# Mutating a nanobody against ribosomal protein eL14

Our target is the archaeal large ribosomal subunit protein eL14: MVKVIDVGRVVVKVLGREAGRKAVVVDIVDENYVVITGPKSLSGVRRRRVNINHIEPTDKKIEIKKGASDEEVLKALEAAGLVEYMKERVKPKLFEITPADVK

Our starting nanobody, numbered sequentially along its chain, is: EVQLVESGGGLVQAGGSLRLFCAASGFTISRYSFAWLRQAPGKRREWVAYIDNVGETEYADSVRDRFTISRDNAKNTVSLQMNSLKPEDTAIYFCAARGYTERGGRIYQDSSVHWGQGTQVTVSS

Backbone model:
Amino acid sequence: MVKVIDVGRVVVKVLGREAGRKAVVVDIVDENYVVITGPKSLSGVRRRRVNINHIEPTDKKIEIKKGASDEEVLKALEAAGLVEYMKERVKPKLFEITPADVK
Amino acid sequence: EVQLVESGGGLVQAGGSLRLFCAASGFTISRYSFAWLRQAPGKRREWVAYIDNVGETEYADSVRDRFTISRDNAKNTVSLQMNSLKPEDTAIYFCAARGYTERGGRIYQDSSVHWGQGTQVTVSS
């Protein structure tokens, strides 16, 4: 039911022009904000601070240090076999559940 | 027990305005984001407007500059002001909410979304 937003977590953007694009959490700023990167070369998401309501965590996580560079993130993604996964755009789950799905 | 109840729907002529309300009970909305979605006859449900927990908003292109989402944490409500209504805005409108919790320095996002029952908006030509 709940999923963790932590350093190394792959997340999906839920809003705006980047909706459905994936990124990796590289820092937790506070209870409301994190820093993410695609990196831009993979998913088109540039490194930046975002409100946690604008992302959805996935079950994919890579092992990186807080503040890891885009190069370090890319290497970790390659090692985890997630490069093609990061390139895939998906429909954010926030809008998939309907009243009809609850009996 | 968590509930969202929409109100304010009805019949209105093209060019008119309506204001929808989404009243939350059983929880306080301060750590929740909200969306309005709509479903027209024979169409898939579509996202209309969104407001995050700090008050930042986003809109679908089809309603941008005509609809305004707002929140009132003191009244535990979210509203949707709909101006310059068109027949194609005819739909059942739903509010939906998702929250998060913070424990031990970790952020947990609830994958469950709370939904209202919906309110009908009909725009006549």
């Amino acid at each position: 039911m709940v999923k963790v937003i932590d350093v190394g977590r792959v997340v999906v953007k839920v809003l705006g022009r980047e909706a459905g694009r994936k990124a990796v959490v590289v820092d937790i700023v506070d209870e409301n904000y994190v820093v993410i990167t695609g990196p831009k070369s993979l998913s088109g998401v540039r490194r930046r601070r975002v409100n946690i309501n604008h992302i959805e965590p996935t079950d994919k996580k890579i092992e990186i240090k807080k503040g890891a560079s885009d190069e370090e993130v890319l290497k970790a993604l390659e090692a985890a076999g997630l490069v093609e996964y990061m390139k895939e755009r998906v429909k954010p789950k926030l809008f998939e559940i309907t009243p009809a799905d609850v009996k | 027990e968590v509930q969202l109840v929409e109100s304010g729907g009805g019949l209105v002529q093209a060019g008119g305005s309506l204001r929808l309300f989404c009243a939350a009970s059983g929880f306080t909305i301060s750590r929740y984001s909200f969306a309005w979605l709509r479903q027209a006859p024979g169409k898939r449900r579509e996202w209309v407007a969104y407001i995050d927990n700090v008050g930042e908003t986003e809109y679908a292109d089809s309603v941008r500059d005509r609809f305004t989402i707002s929140r009132d944490n003191a009244k535990n409500t979210v509203s949707l002001q709909m101006n310059s209504l068109k027949p194609e805005d005819t739909a059942i409108y739903f509010c939906a909410a998702r929250g998060y919790t913070e424990r031990g320095g970790r952020i947990y996002q609830d994958s469950s979304v709370h939904w209202g029952q919906g309110t009908q908006v009909t725009v006549s030509s």

Every structure and binding effect we discuss is predicted by computation, and none is measured.

## Methionine in place of Asp110, arginine in place of Ser111

We begin in the binder's CDR3 loop, where Asp110 has no lasting contact and Ser111 hydrogen-bonds to the backbone of target Met1. If methionine and arginine go in, the target is predicted to find a looser partner. No reliable bound arrangement emerges. Losing the serine's bond may matter, but we cannot separate the mutations. The start remains our incumbent, the best design so far.

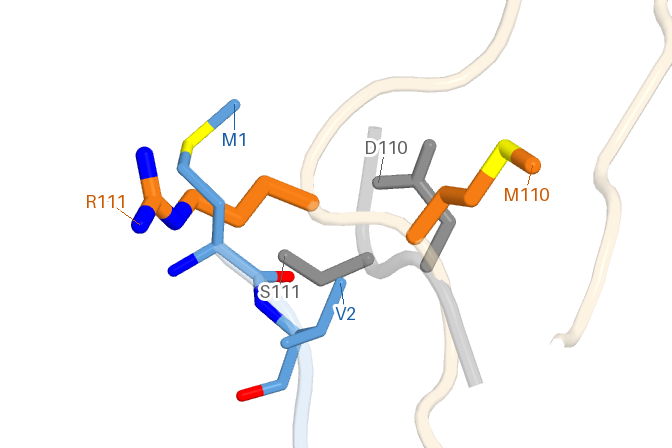
Methionine in place of Asp110 and arginine in place of Ser111 near target Met1 and Val2, with old side chains gray, new ones orange and target residues blue. These views use one predicted model apiece and draw its polar contacts as dashes; the text follows the consensus of the predictions, so the two can differ.

## Leucine in place of Tyr100

Tyr100, also in CDR3, rests against target Ile52. Leucine here is a predicted loss for binding. The binder's placement becomes uncertain, perhaps because leucine cannot reach as far as the aromatic ring.

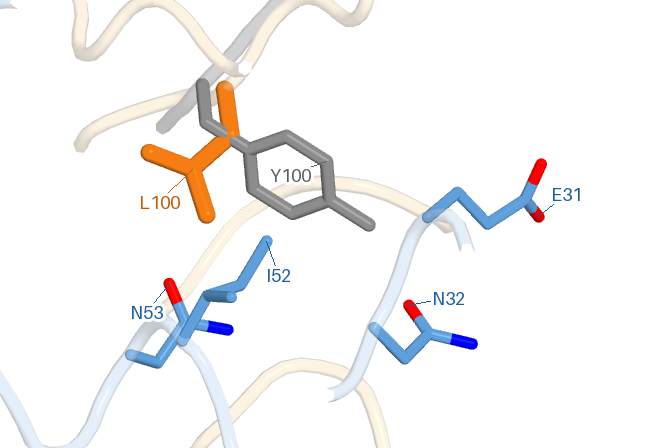
Leucine in place of Tyr100, with target Glu31, Asn32, Ile52 and Asn53.

## Methionine in place of Val54

In CDR2, Val54 only grazes target Asn32, Tyr33 and Asn51. With methionine on the binder, modelled binding is down against the incumbent. We have no trustworthy new contacts, though the longer chain may lack room.

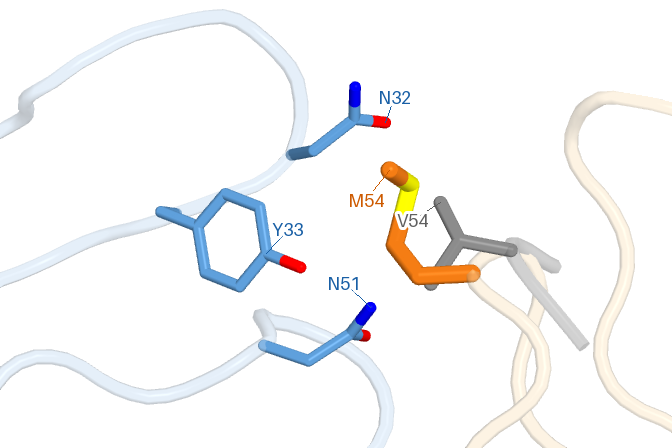
Methionine in place of Val54, with target Asn32, Tyr33 and Asn51.

## Serine in place of Asp52, glycine in place of Val54, tyrosine in place of Gln109

Along with the lightly engaged Val54, this design changes binder Asp52, which hydrogen-bonds to target His54 and touches target Asn51 and Asn53. It also changes binder Gln109, which pairs backbones with target Lys3 and lies against Pro57. The computed affinity trails the incumbent's. The complex is unresolved, and the loss of aspartate's hydrogen bond is just one possible cause.

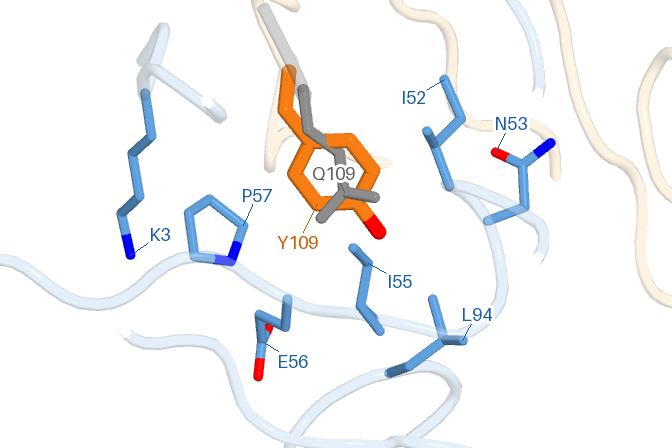
Tyrosine in place of Gln109, with target residues including Lys3, Glu56 and Pro57.

## Glutamate in place of Gln109

Now we change only Gln109, the partner of target Lys3 and Pro57. Our prediction: glutamate weakens binding. We get no dependable structure, but a negative charge near target Glu56 could be repelled.

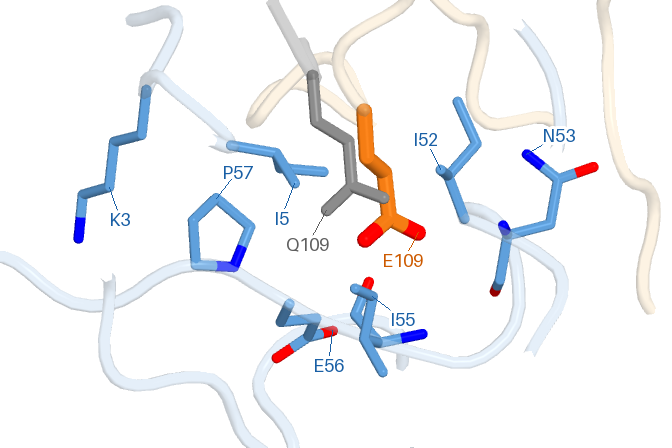
Glutamate in place of Gln109, near target Lys3, Ile55, Glu56 and Pro57.

## Leucine in place of Ser33, lysine in place of Glu102, valine in place of Ile107

Ser33 in CDR1 touches target Asn53. In CDR3, Glu102 has no regular partner, while Ile107 pairs backbones with target Ile5 and packs against Ile5 and Ile52. If we make these mutations, the target is expected to find a far tighter partner, and this becomes the incumbent.

Leu33 reaches target Leu15, Asn53 and Phe95, Lys102 meets target Glu31, and Val107 keeps isoleucine's contacts. Binder Arg31, Arg98 and Tyr100 gain hydrogen bonds, while Tyr50 loses its bond to target Asn53 and its contact with Leu94. Added hydrophobic burial and a charge better suited to Glu31 are both plausible, but no single mutation can take the credit.

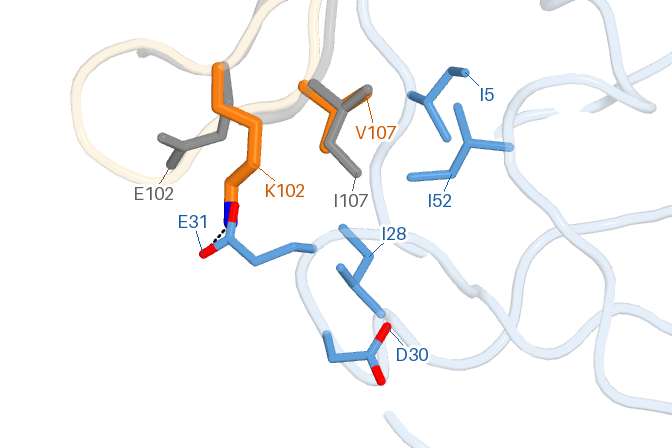
Valine in place of Ile107 and lysine in place of Glu102, near target Ile5, Glu31 and Ile52.

## Tyrosine in place of Asn53, aspartate in place of Lys102, threonine in place of Ser111

The binder's Asn53, in CDR2, hydrogen-bonds to target Asn32, Asn51 and the target's own Asn53. Lys102 touches target Glu31, and Ser111 bonds to target Met1. This combination is a large predicted loss, with no convincing placement. Tyrosine may disrupt the polar network, and aspartate may repel Glu31.

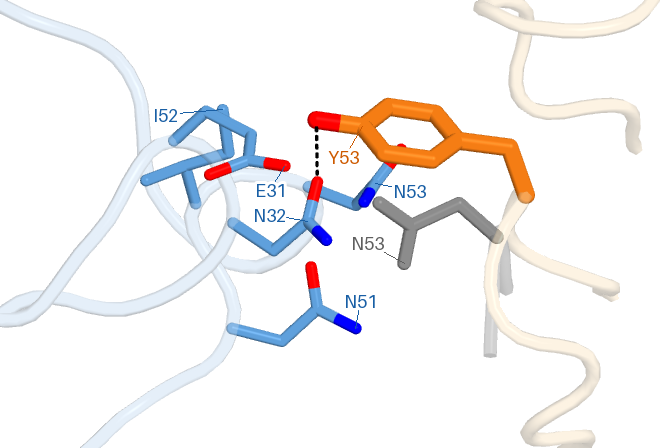
Tyrosine in place of binder Asn53, near target Asn32, Asn51 and Asn53.

## Valine in place of Leu33

Binder Leu33 spans target Leu15, Asn53 and Phe95. With valine there, computed binding is far down against the incumbent. The new contacts are uncertain. Valine is hydrophobic too, but shorter and branched closer to the backbone, so reach and shape probably matter.

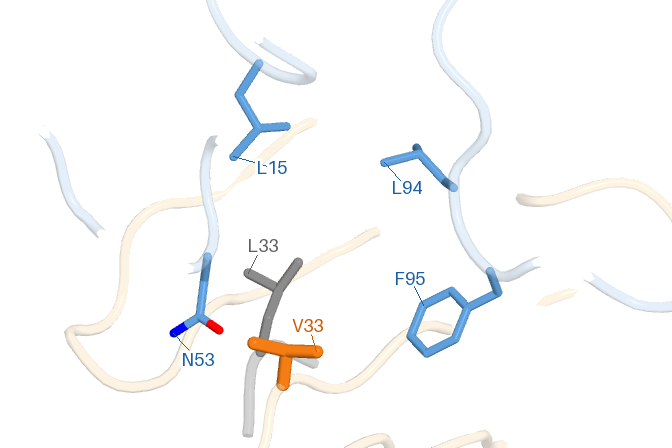
Valine in place of Leu33, with target Leu15, Asn53, Leu94 and Phe95.

## Proline in place of Tyr100

In this incumbent, Tyr100 touches target Ile52 and hydrogen-bonds to Asn32 and the Glu31 backbone. The predicted affinity with proline trails the incumbent's by far. Proline holds no stable contact, and the binder shifts. Its Asp52 gains packing against target His54, but its Arg31 and Lys102 leave target Glu31, and its Tyr108 leaves target Val2. Removing the aromatic ring while constraining the backbone probably reshapes CDR3.

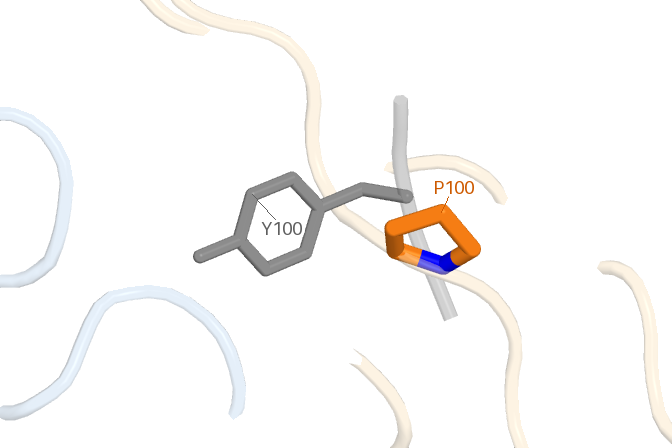
Proline in place of binder Tyr100, with the two designs overlaid.

## Lysine in place of Ala35, glycine in place of Asn53

Ala35 in CDR1 sits against target Phe95, and binder Asn53 bonds to the target's asparagine cluster. The prediction: lysine and glycine together greatly weaken binding. No clear complex forms in the model. A long, charged chain may fit poorly against Phe95, and glycine has no amide side chain to offer.

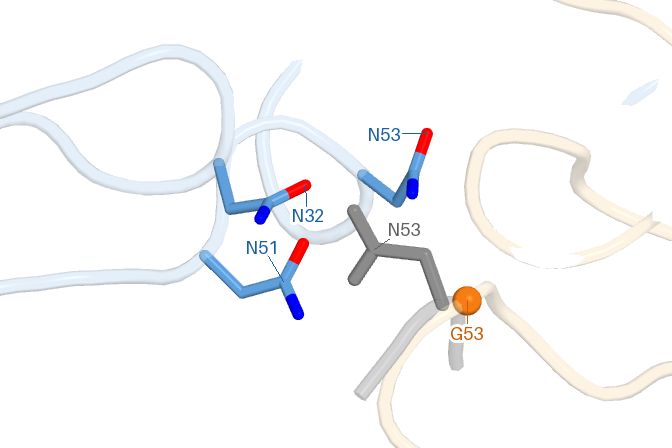
Glycine in place of binder Asn53, with target Asn32, Asn51 and Asn53.

## Glycine in place of Asn53, arginine in place of Ala96, asparagine in place of Gln109

Binder Asn53 holds that same cluster. In CDR3, Ala96 touches target Phe95, and Gln109 bonds to the backbones of target Lys3 and Ile55 while touching Pro57. If these mutations go in, the target is predicted to find a far looser partner. We cannot place the binder reliably. Crowding at Phe95, the missing amide and a shorter reach at 109 could each contribute.

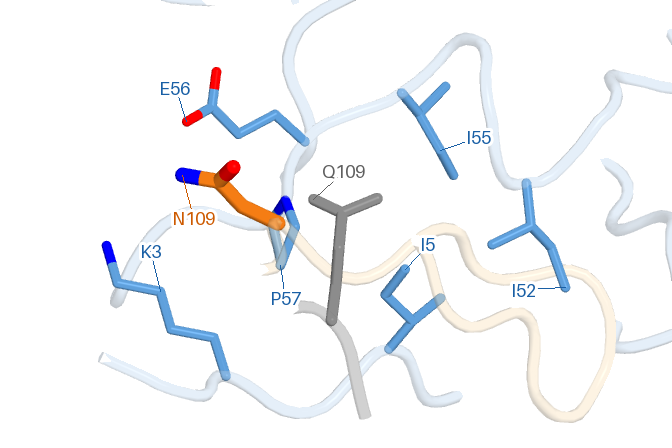
Asparagine in place of Gln109, near target Lys3, Ile55 and Pro57.

## Serine in place of Asp52

Binder Asp52 now hydrogen-bonds to target Asn51 and His54 and touches target Asn53. Serine, alone this time, is a large loss for modelled binding. The bound geometry is unclear, but a short, neutral hydroxyl probably cannot reproduce the carboxylate's bonds.

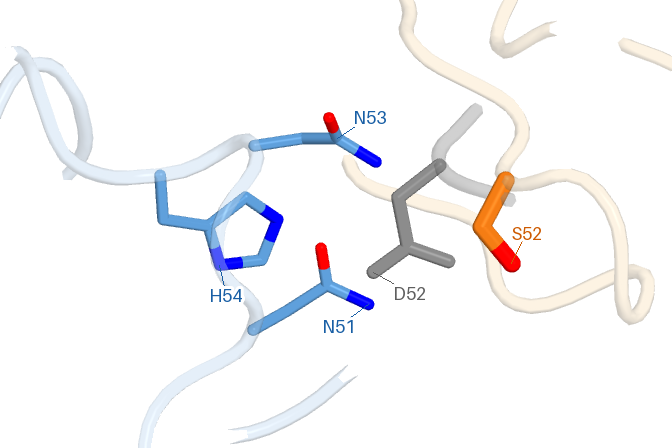
Serine in place of Asp52, with target Asn51, Asn53 and His54.

## Valine in place of Ser111

Binder Ser111 holds the backbone of target Met1 through both its backbone and its hydroxyl. With valine, predicted binding is far down against the incumbent. Val111 finds no lasting partner. Binder Arg31 loses its bond to target Asn53, Leu33 leaves target Leu15, and Val54 leaves target Asn32, although Tyr100 gains contacts with target Ile5 and Ile55. Serine may help seat this particular incumbent.

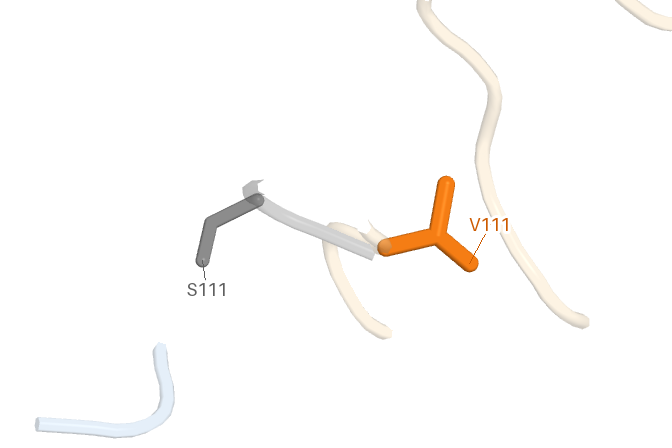
Valine in place of binder Ser111, with the two designs overlaid.

## Phenylalanine in place of Gln109

We return to binder Gln109, lying against target Pro57 and bonded to the Lys3 and Ile55 backbones. The computed affinity with phenylalanine exceeds the incumbent's, so we carry it forward.

Phe109 keeps the backbone pairing, gives up the Ile55 bond and covers target Glu56 and Pro57. Binder Arg98 gains contact with target Phe95, while Leu33 loses target Leu15. The ring's packing probably outweighs the lost bond. Tyrosine here came with other mutations, including serine at 52, so that design says little against aromatic rings.

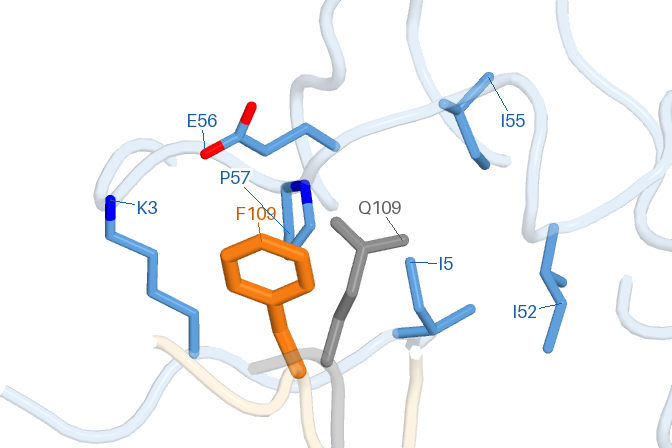
Phenylalanine in place of Gln109, near target Lys3, Ile55, Glu56 and Pro57.

## Leucine in place of Val107, proline in place of Ser111

By now, binder Val107 only pairs backbones with target Ile5, and Ser111 has no persistent contact. The prediction: leucine and proline together strengthen binding, giving us a new incumbent.

Leu107 keeps the pairing and adds packing against target Glu31 and Ile52, while Pro111 stays unengaged. Leucine's reach may help, and serine may be easier to replace once it has left Met1, but neither mutation is tested alone.

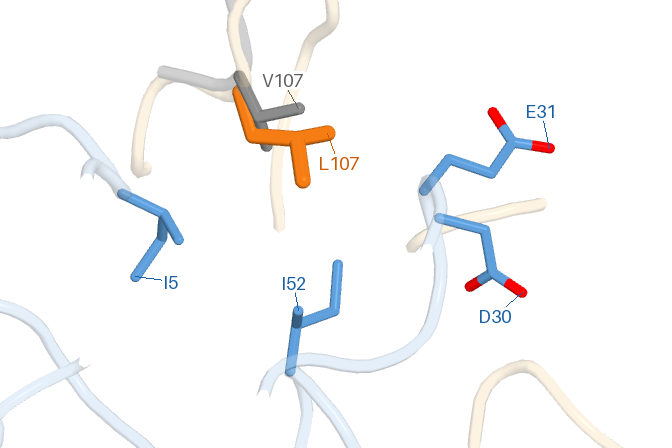
Leucine in place of Val107, with target Ile5, Asp30, Glu31 and Ile52.

## Asparagine in place of Tyr50

Tyr50 in CDR2 leans on target Leu15. If asparagine goes in, the target is expected to find an essentially unchanged partner, so the incumbent stays. Asn50 only brushes Leu15, while binder Leu33 picks up target Leu94. Either that compensates or the ring contributes little.

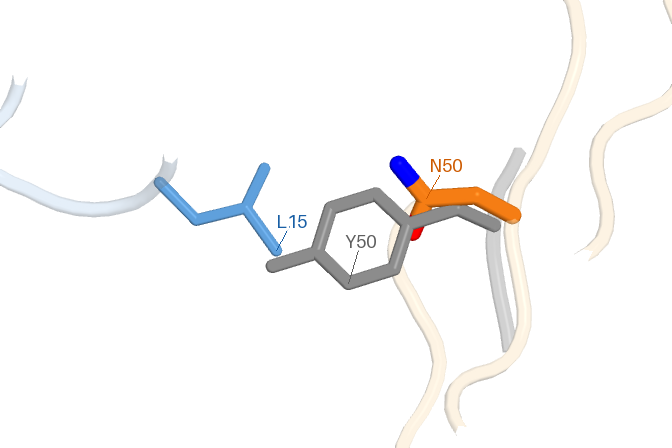
Asparagine in place of Tyr50, with target Leu15.

## What eL14 asks of a binder

Our best design carries Leu33, Lys102, Leu107, Phe109 and Pro111, and is predicted to bind far better than the start: EVQLVESGGGLVQAGGSLRLFCAASGFTISRYLFAWLRQAPGKRREWVAYIDNVGETEYADSVRDRFTISRDNAKNTVSLQMNSLKPEDTAIYFCAARGYTKRGGRLYFDPSVHWGQGTQVTVSS

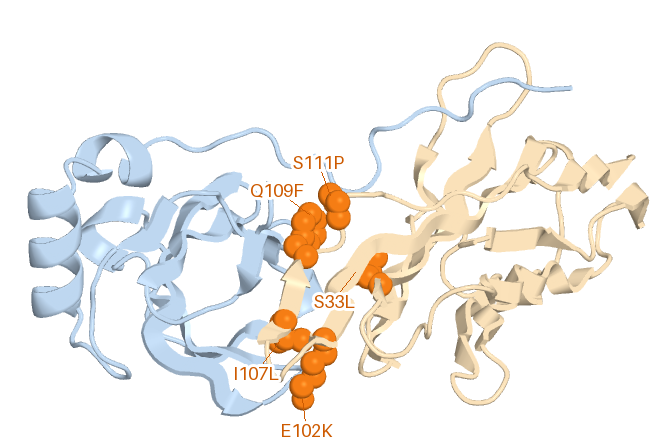
The whole complex, with the target pale blue, the binder pale orange and side chains that differ from the start as orange spheres.

So what do the predictions favor? In CDR3, they favor backbone pairing from positions 107 and 109 to target Ile5 and Lys3, backed by hydrophobic side chains. That means leucine at 107 and tyrosine at 100 against target Ile52, and phenylalanine at 109 over target Glu56 and Pro57. In CDR2, they favor aspartate at 52 for target Asn51 and His54. They probably also favor asparagine at 53, although we only change it in combinations.

Around target Phe95, they favor leucine at binder position 33 and, less certainly, small residues at 35 and 96. Binder Arg31 and Arg98 form salt bridges with target Glu31 and Glu56, but are never mutated. Lys102 and Pro111 have no steady contact in the final model, so their value remains open.

The predictions argue against shortening binder residues 33 or 52, removing the aromatic ring at 100, and placing methionine at 54 or a negative charge at 109. They also discourage replacing Ser111 while it holds target Met1 and, more tentatively, pushing long, charged side chains against target Phe95.